# Side chains for a loop-rich site on a Chloroflexota peroxiredoxin

This site on a Chloroflexota peroxiredoxin consists mostly of loops that mix exposed nonpolar side chains with backbone groups and charge. A binder has to cover the greasy parts while finding partners for the polar groups it buries.

Target sequence: MSAEVGQSAPELTAINNERQPVTLADLKGKTTVLVFFPGAFTGGCQEEACTFRDALAEYNDLGAQVYGVSVDSFFAQDAFIGANDLNFPFLSDYSRKTIEDYGIAVNDFAGMPGYTTSTRAVFVIDSEGTLRYKVAVAPTEQPDFDEIKNAVSQIK

Starting binder, 65 residues in three helices: GLDYDSEPPTPEGFRRLWARYLEEQERRVGRPLTDEEVSDYLYEFMMELRRNSPELARVFEKNFI

Computed backbone of the complex, before any changes:
């Protein structure tokens, strides 16, 4: 399955910090911003997460909910959230099913044998589950945050 | 146990230390690790680095993303 703008977004196969499965159906009814990042241990992921944290009220005012997604266990995600005072929820794609379905999985990430994770990507999914925007950038880059916010503003 | 002083504080040194750490864990369990296990072991590896070799921990945190 591929993640194509204008099509139904691929399924979400992830767990929240209460170990409950979260699917795309659970998120319908609101615009959703899925923020995929390679891992909780990196300066680039910290910078991106803090940018969304600082802008969260703006996204909420636009009727959007923000979720961070990474292959870290929810335990590691909770530590990352606490260390950076993050104010939006995270979903664990521990199995890697979601990053495979969204087409952003990278094997042997950064030359690290055995480490499969995502590149840096953001997907905007409308209240009915249709993909409205996507961006994937090199792990050492940041997405255009104004572009993402603009895409969200054009929905409802 | 890993010898944290065996590698320089460079991206290449970090990669080699991780490769040896991964290999050691795979020897202990007698099979390749699952993706889930790699996530858990990387977390533990980073926690160990922060305690025992902060320069190497900073290499990963600054240079890999």
């Amino acid at each position: 399955m591929s993640a194509e703008v204008g099509q139904s977004a691929p399924e979400l196969t992830a767990i929240n910090n209460e170990r409950q499965p979260v699917t795309l159906a659970d998120l319908k009814g609101k615009t959703t911003v899925l923020v995929f990042f390679p891992g909780a241990f990196t300066g680039g992921c910290q910078e991106e997460a803090c940018t969304f944290r600082d802008a969260l009220a703006e996204y909420n005012d636009l009727g959007a909910q923000v979720y961070g997604v990474s292959v870290d266990s929810f335990f590691a995600q909770d530590a990352f959230i606490g260390a950076n005072d993050l104010n939006f929820p995270f979903l664990s794609d521990y199995s890697r099913k979601t990053i495979e379905d969204y087409g952003i999985a990278v094997n042997d990430f950064a030359g690290m044998p055995g480490y499969t994770t995502s590149t840096r990507a953001v997907f905007v999914i409308d209240s009915e589950g249709t993909l409205r925007y996507k961006v994937a950038v090199a792990p050492t880059e940041q997405p255009d945050f104004d572009e993402i916010k603009n895409a969200v503003s054009q929905i409802k | 146990g890993l010898d944290y002083d065996s590698e320089p504080p460079t991206p290449e040194g970090f990669r080699r230390l991780w490769a040896r750490y991964l290999e050691e864990q795979e020897r202990r369990v007698g099979r390749p690790l699952t993706d889930e296990e790699v996530s858990d072991y990387l977390y533990e590896f980073m926690m160990e680095l922060r305690r025992n070799s902060p320069e190497l921990a900073r290499v990963f945190e600054k240079n890999f993303i």

All structures and binding outcomes here were computed, not measured. Each mutant was made from the baseline, the best design up to that point, and compared with it. Residues belong to the binder unless assigned to the target.

## L42→V + A57→Y

L42 in helix 2 packed on target F41, M112 and Y115, while A57 in helix 3 had no steady partner. The pair strengthened the predicted association and became the baseline. V42 kept all three partners, and Y57 hydrogen-bonded to the backbone of target F41. That bond may have helped, though neither substitution was tested alone.

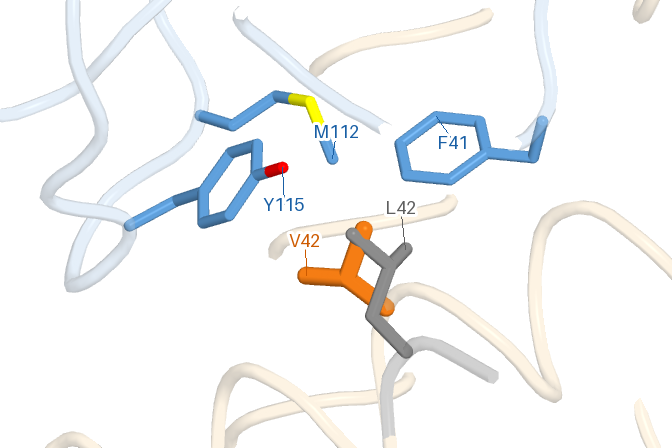
L42→V beside target F41, M112 and Y115, with the old side chain gray, the new one orange and target residues blue. In every panel, a dashed line is a polar contact in that particular model; the discussion ignores those that don't recur across predictions.

## D35→R + M46→I

In helix 2, D35 lay against target R96 and bonded to it through its backbone, and M46 touched target F41. Predicted binding was weaker than the baseline's. R35 gained a salt bridge to target E100 but brought positive charge near target R96. I46 still touched target F41, while V42 no longer did. Repulsion or altered packing could be responsible.

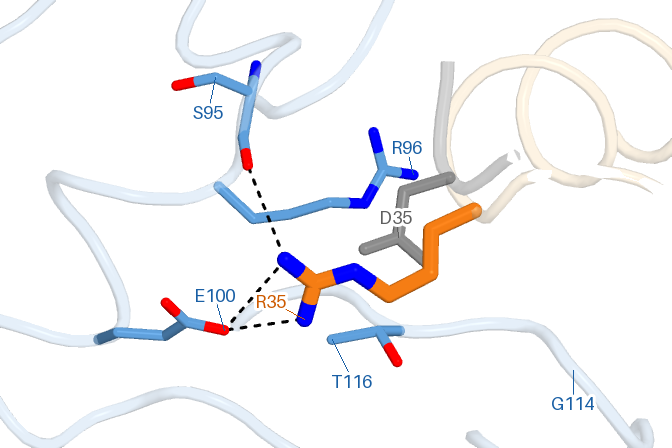
D35→R near target S95, R96 and E100.

## F60→Y

F60 in helix 3 packed on target F41, T42 and M112. The mutant's modelled grip loosened greatly. Y60 held no steady contact, suggesting that this largely nonpolar spot could not accommodate an added hydroxyl.

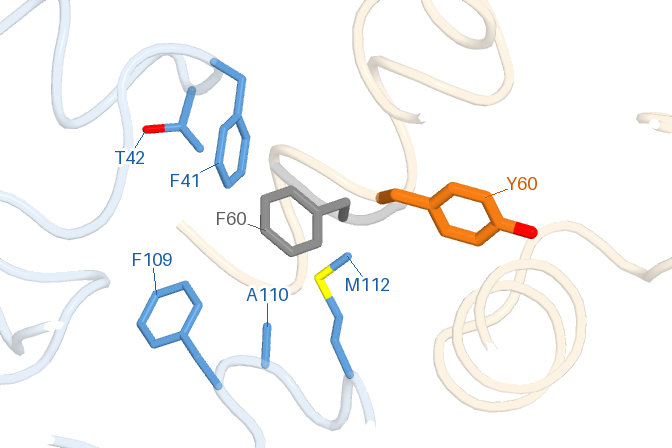
F60→Y near target F41, T42 and M112.

## W18→F

W18 in helix 1 rested on target M112 and hydrogen-bonded to the backbone of target P113. Phenylalanine greatly weakened the predicted association, and no reliable binding arrangement emerged. Its smaller ring lacks the indole NH, so both packing and hydrogen bonding may have suffered.

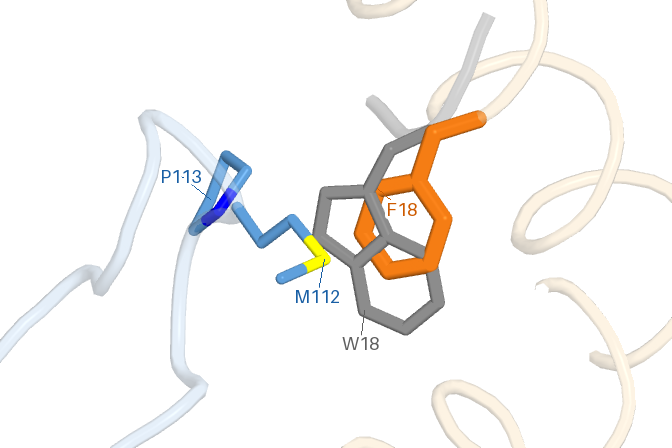
W18→F beside target M112 and P113.

## M46→V + Y57→V + F60→S

All three original residues met target F41, with Y57 bonding to its backbone and F60 also reaching target T42 and M112. Computed binding was weaker. V46 kept its contact, but V57 and S60 had no steady partners. Removing two rings probably left the patch poorly covered.

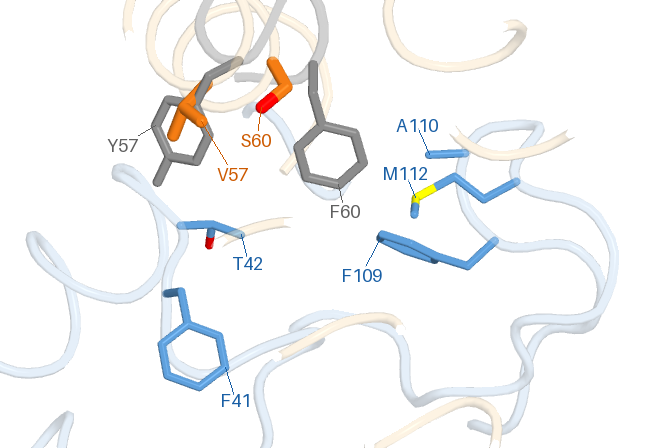
F60→S and Y57→V near target F41, T42 and M112.

## D35→E

D35 contacted target R96. With the longer acid, the modelled grip loosened. E35 retained that contact and bonded to target T116, but approached the like charge of target E100. As in the arginine mutant, S39 lost its hold on target V71 and Y94, so a long side chain here may displace helix 2.

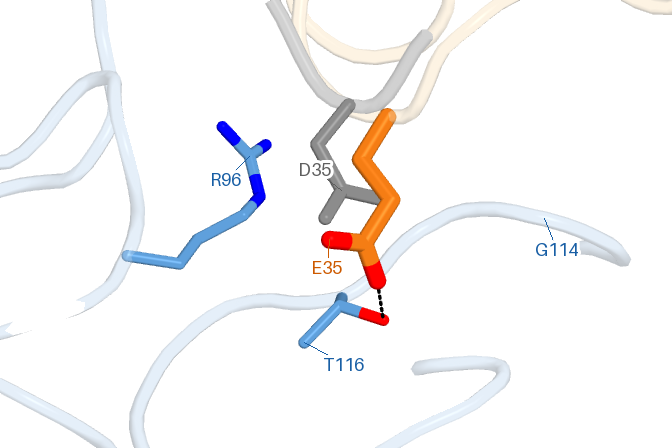
D35→E near target R96 and T116.

## D35→A + S39→E + Y57→F

D35 touched target R96, and Y57 bonded to target F41. S39 in helix 2 packed on target Y94 and hydrogen-bonded to target R96 and the V71 backbone. The predicted association weakened sharply, and the binder could not be placed with confidence. Glutamate may have crowded the serine's niche, although the other changes could also have contributed.

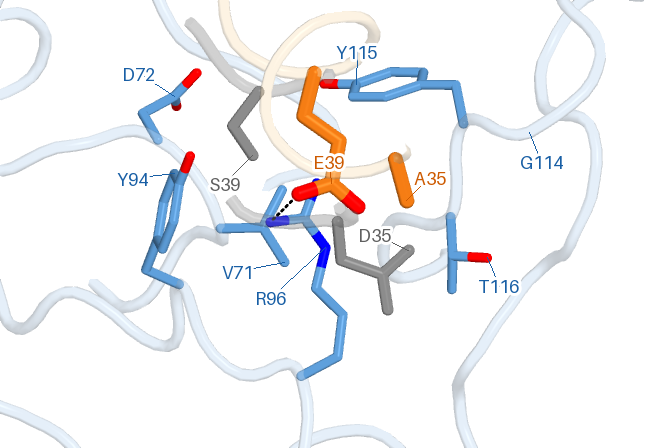
S39→E and D35→A near target V71, Y94 and R96.

## E36→R + M47→V + Y57→A

In helix 2, E36 packed on target Y94 and bonded to it through its backbone, while M47 only grazed target F41. Y57 bonded to the target F41 backbone. Predicted binding was far weaker, with no dependable model of the complex. Charge reversal near target R96 and removal of the tyrosine are both plausible causes.

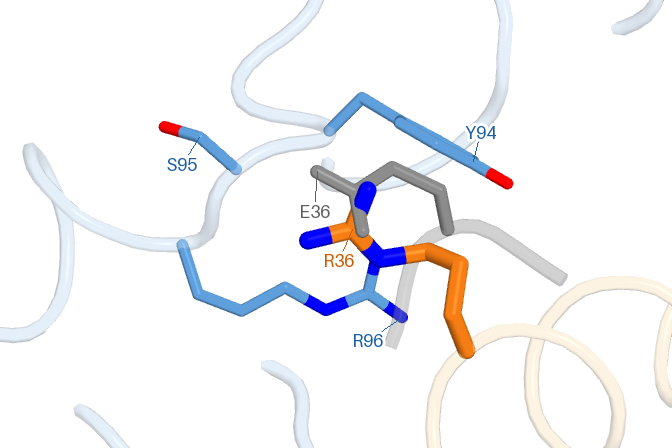
E36→R near target Y94, S95 and R96.

## D40→E

D40 in helix 2 packed against target Y94 and hydrogen-bonded to it. The mutant's computed grip loosened. E40 found no steady partner, and E36 and S39 each lost a contact with target Y94. Charge was unchanged, so the extra length probably spoiled the fit.

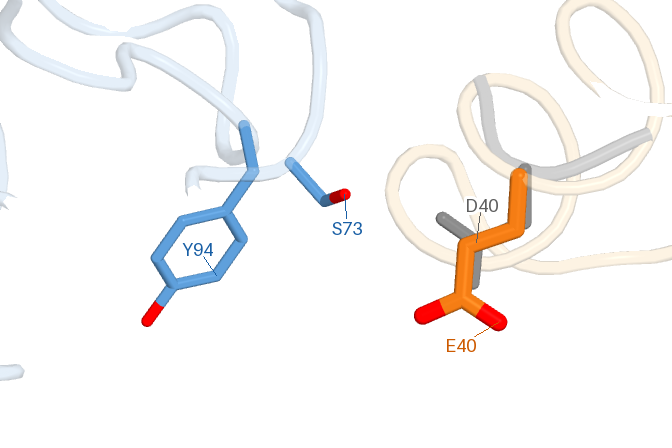
D40→E beside target S73 and Y94.

## E36→D

E36 met target Y94 through packing and a backbone hydrogen bond. Shortening it greatly weakened the predicted association. D36 still touched that ring, but the bond disappeared, as did packing on it by S39 and D40. These neighbors apparently depended on one another.

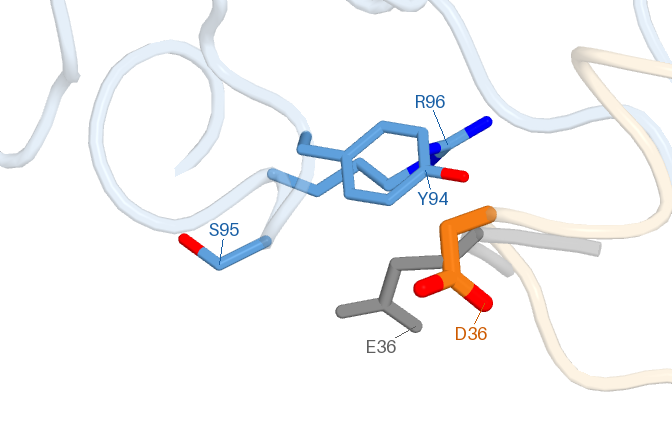
E36→D near target Y94 and R96.

## D40→H + V42→D

D40 bonded to target Y94, and V42 sat against target F41, M112 and Y115. Modelled binding was much weaker, and the placement was uncertain. Burying a carboxylate among nonpolar groups would be costly, though the loss of D40 may also have mattered.

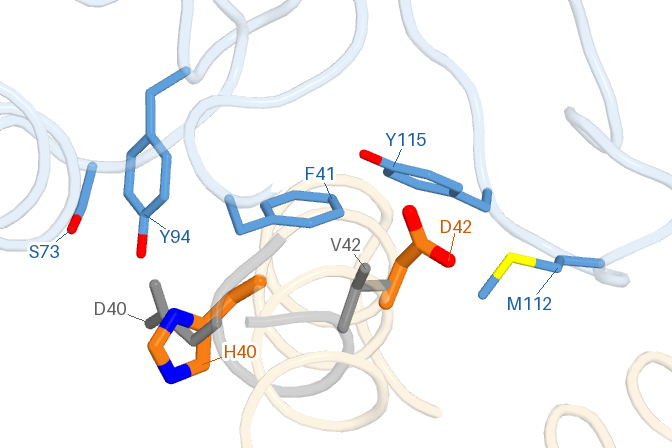
V42→D and D40→H, laid onto the earlier design's pose, near target F41, Y94, M112 and Y115.

## D40→L

D40 supplied packing and a hydrogen bond to target Y94. With leucine, the predicted grip loosened. L40 merely brushed target S73, and E36 and S39 lost the same contacts as with glutamate. Together, these mutants suggest a need for a short polar group.

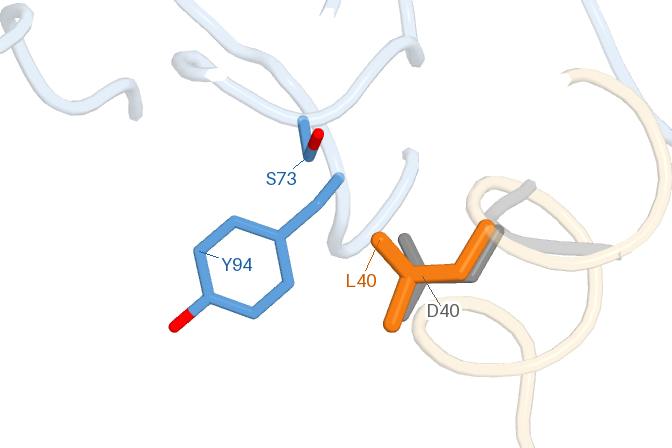
D40→L beside target S73 and Y94.

## R15→Q

In the baseline, R15 in helix 1 packed on target G111. Glutamine strengthened the predicted association and was carried forward. Q15 kept that packing and restored a hydrogen bond to the target A110 backbone that arginine had made in the starting design. F60 also reached target A110. The shorter, neutral amide may fit this loop more readily.

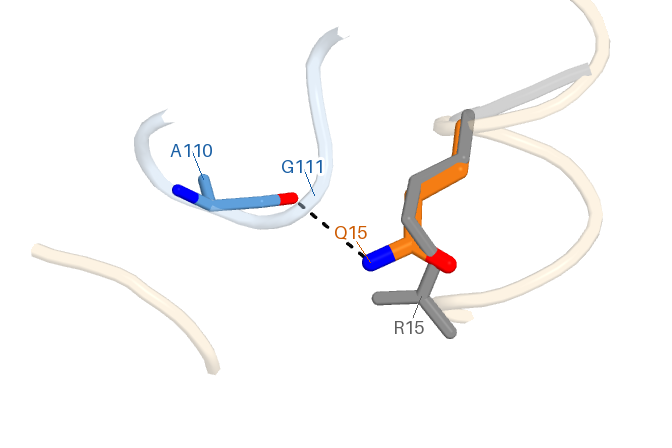
R15→Q beside target A110 and G111.

## E61→D + I65→V

E61 in helix 3 bonded to the target G43 backbone. The terminal I65 packed on target P38, T42, C45 and F109, and its backbone bonded to target R120. Computed binding was roughly equivalent, so the baseline stayed. Both bonds survived and V65 lost only target C45, which may explain the tolerance.

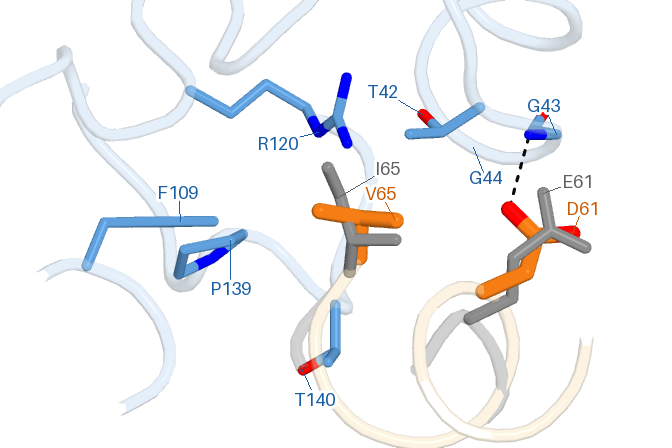
I65→V and E61→D near target T42, G43, F109 and R120.

## L2→V + L33→A + I65→V

The loop residues L2 and L33 had no steady target contacts, whereas I65 touched target P38, T42, C45, F109 and R120. The modelled grip tightened, and this mutant became the baseline. V2 and A33 stayed off the interface, and V65 retained only target T42 and F109. The contacts do not explain the gain.

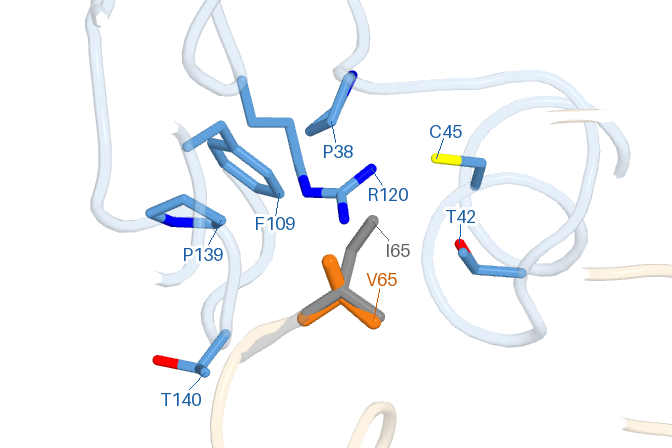
I65→V near target P38, T42, C45 and F109.

## D35→P

D35 packed on target R96 and bonded to it through its backbone. Proline left the predicted association about the same and was not adopted. P35 preserved both contacts, suggesting that compactness and backbone position mattered more than negative charge.

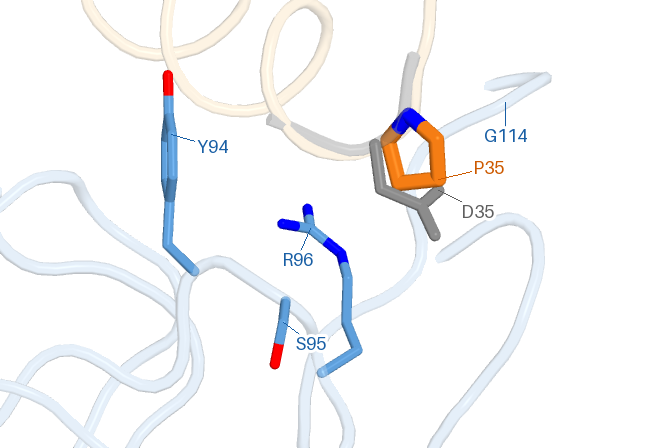
D35→P near target Y94 and R96.

## Y41→I

Y41 in helix 2 had no steady target partner. Predicted binding was about equivalent, and the baseline stood. I41 also stayed clear of the target, consistent with a peripheral position, although V65 regained its backbone bond to target R120.

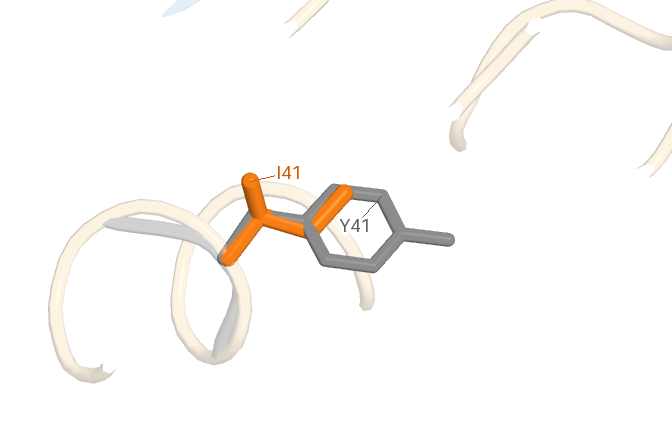
Y41→I, with no target residue close enough to be drawn.

## The resulting design

The best design combined L2→V + R15→Q + L33→A + L42→V + A57→Y + I65→V. It was predicted to bind far better than the start, with a confidently modelled interface.

Final binder: GVDYDSEPPTPEGFQRLWARYLEEQERRVGRPATDEEVSDYVYEFMMELRRNSPELYRVFEKNFV

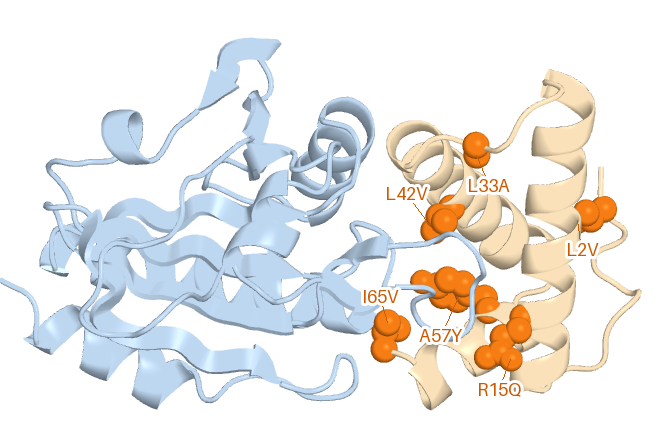
The final complex, with the target pale blue, the binder pale orange and side chains that differ from the start as orange spheres.

## What this target wants

The predictions favored nonpolar cover for target F41 and M112, supplied by F14, W18, V42, Y43, M46 and F60. Tryptophan at 18 and phenylalanine at 60 were especially sensitive, even to aromatic replacements. They also favored hydrogen bonds to the target's loop backbone from Q15, W18, S39, Y57 and E61, although only glutamine's gain was isolated.

Around target Y94 and R96, the preferred set was a compact residue at 35, glutamate at 36, serine at 39 and aspartate at 40. Positions 41, 61 and 65 tolerated the replacements tried. The predictions argued against long charged side chains at 35, changing the length of the acids at 36 and 40, and leucine at 40. Less directly, they argued against a charge at 42 or stripping the rings from 57 and 60.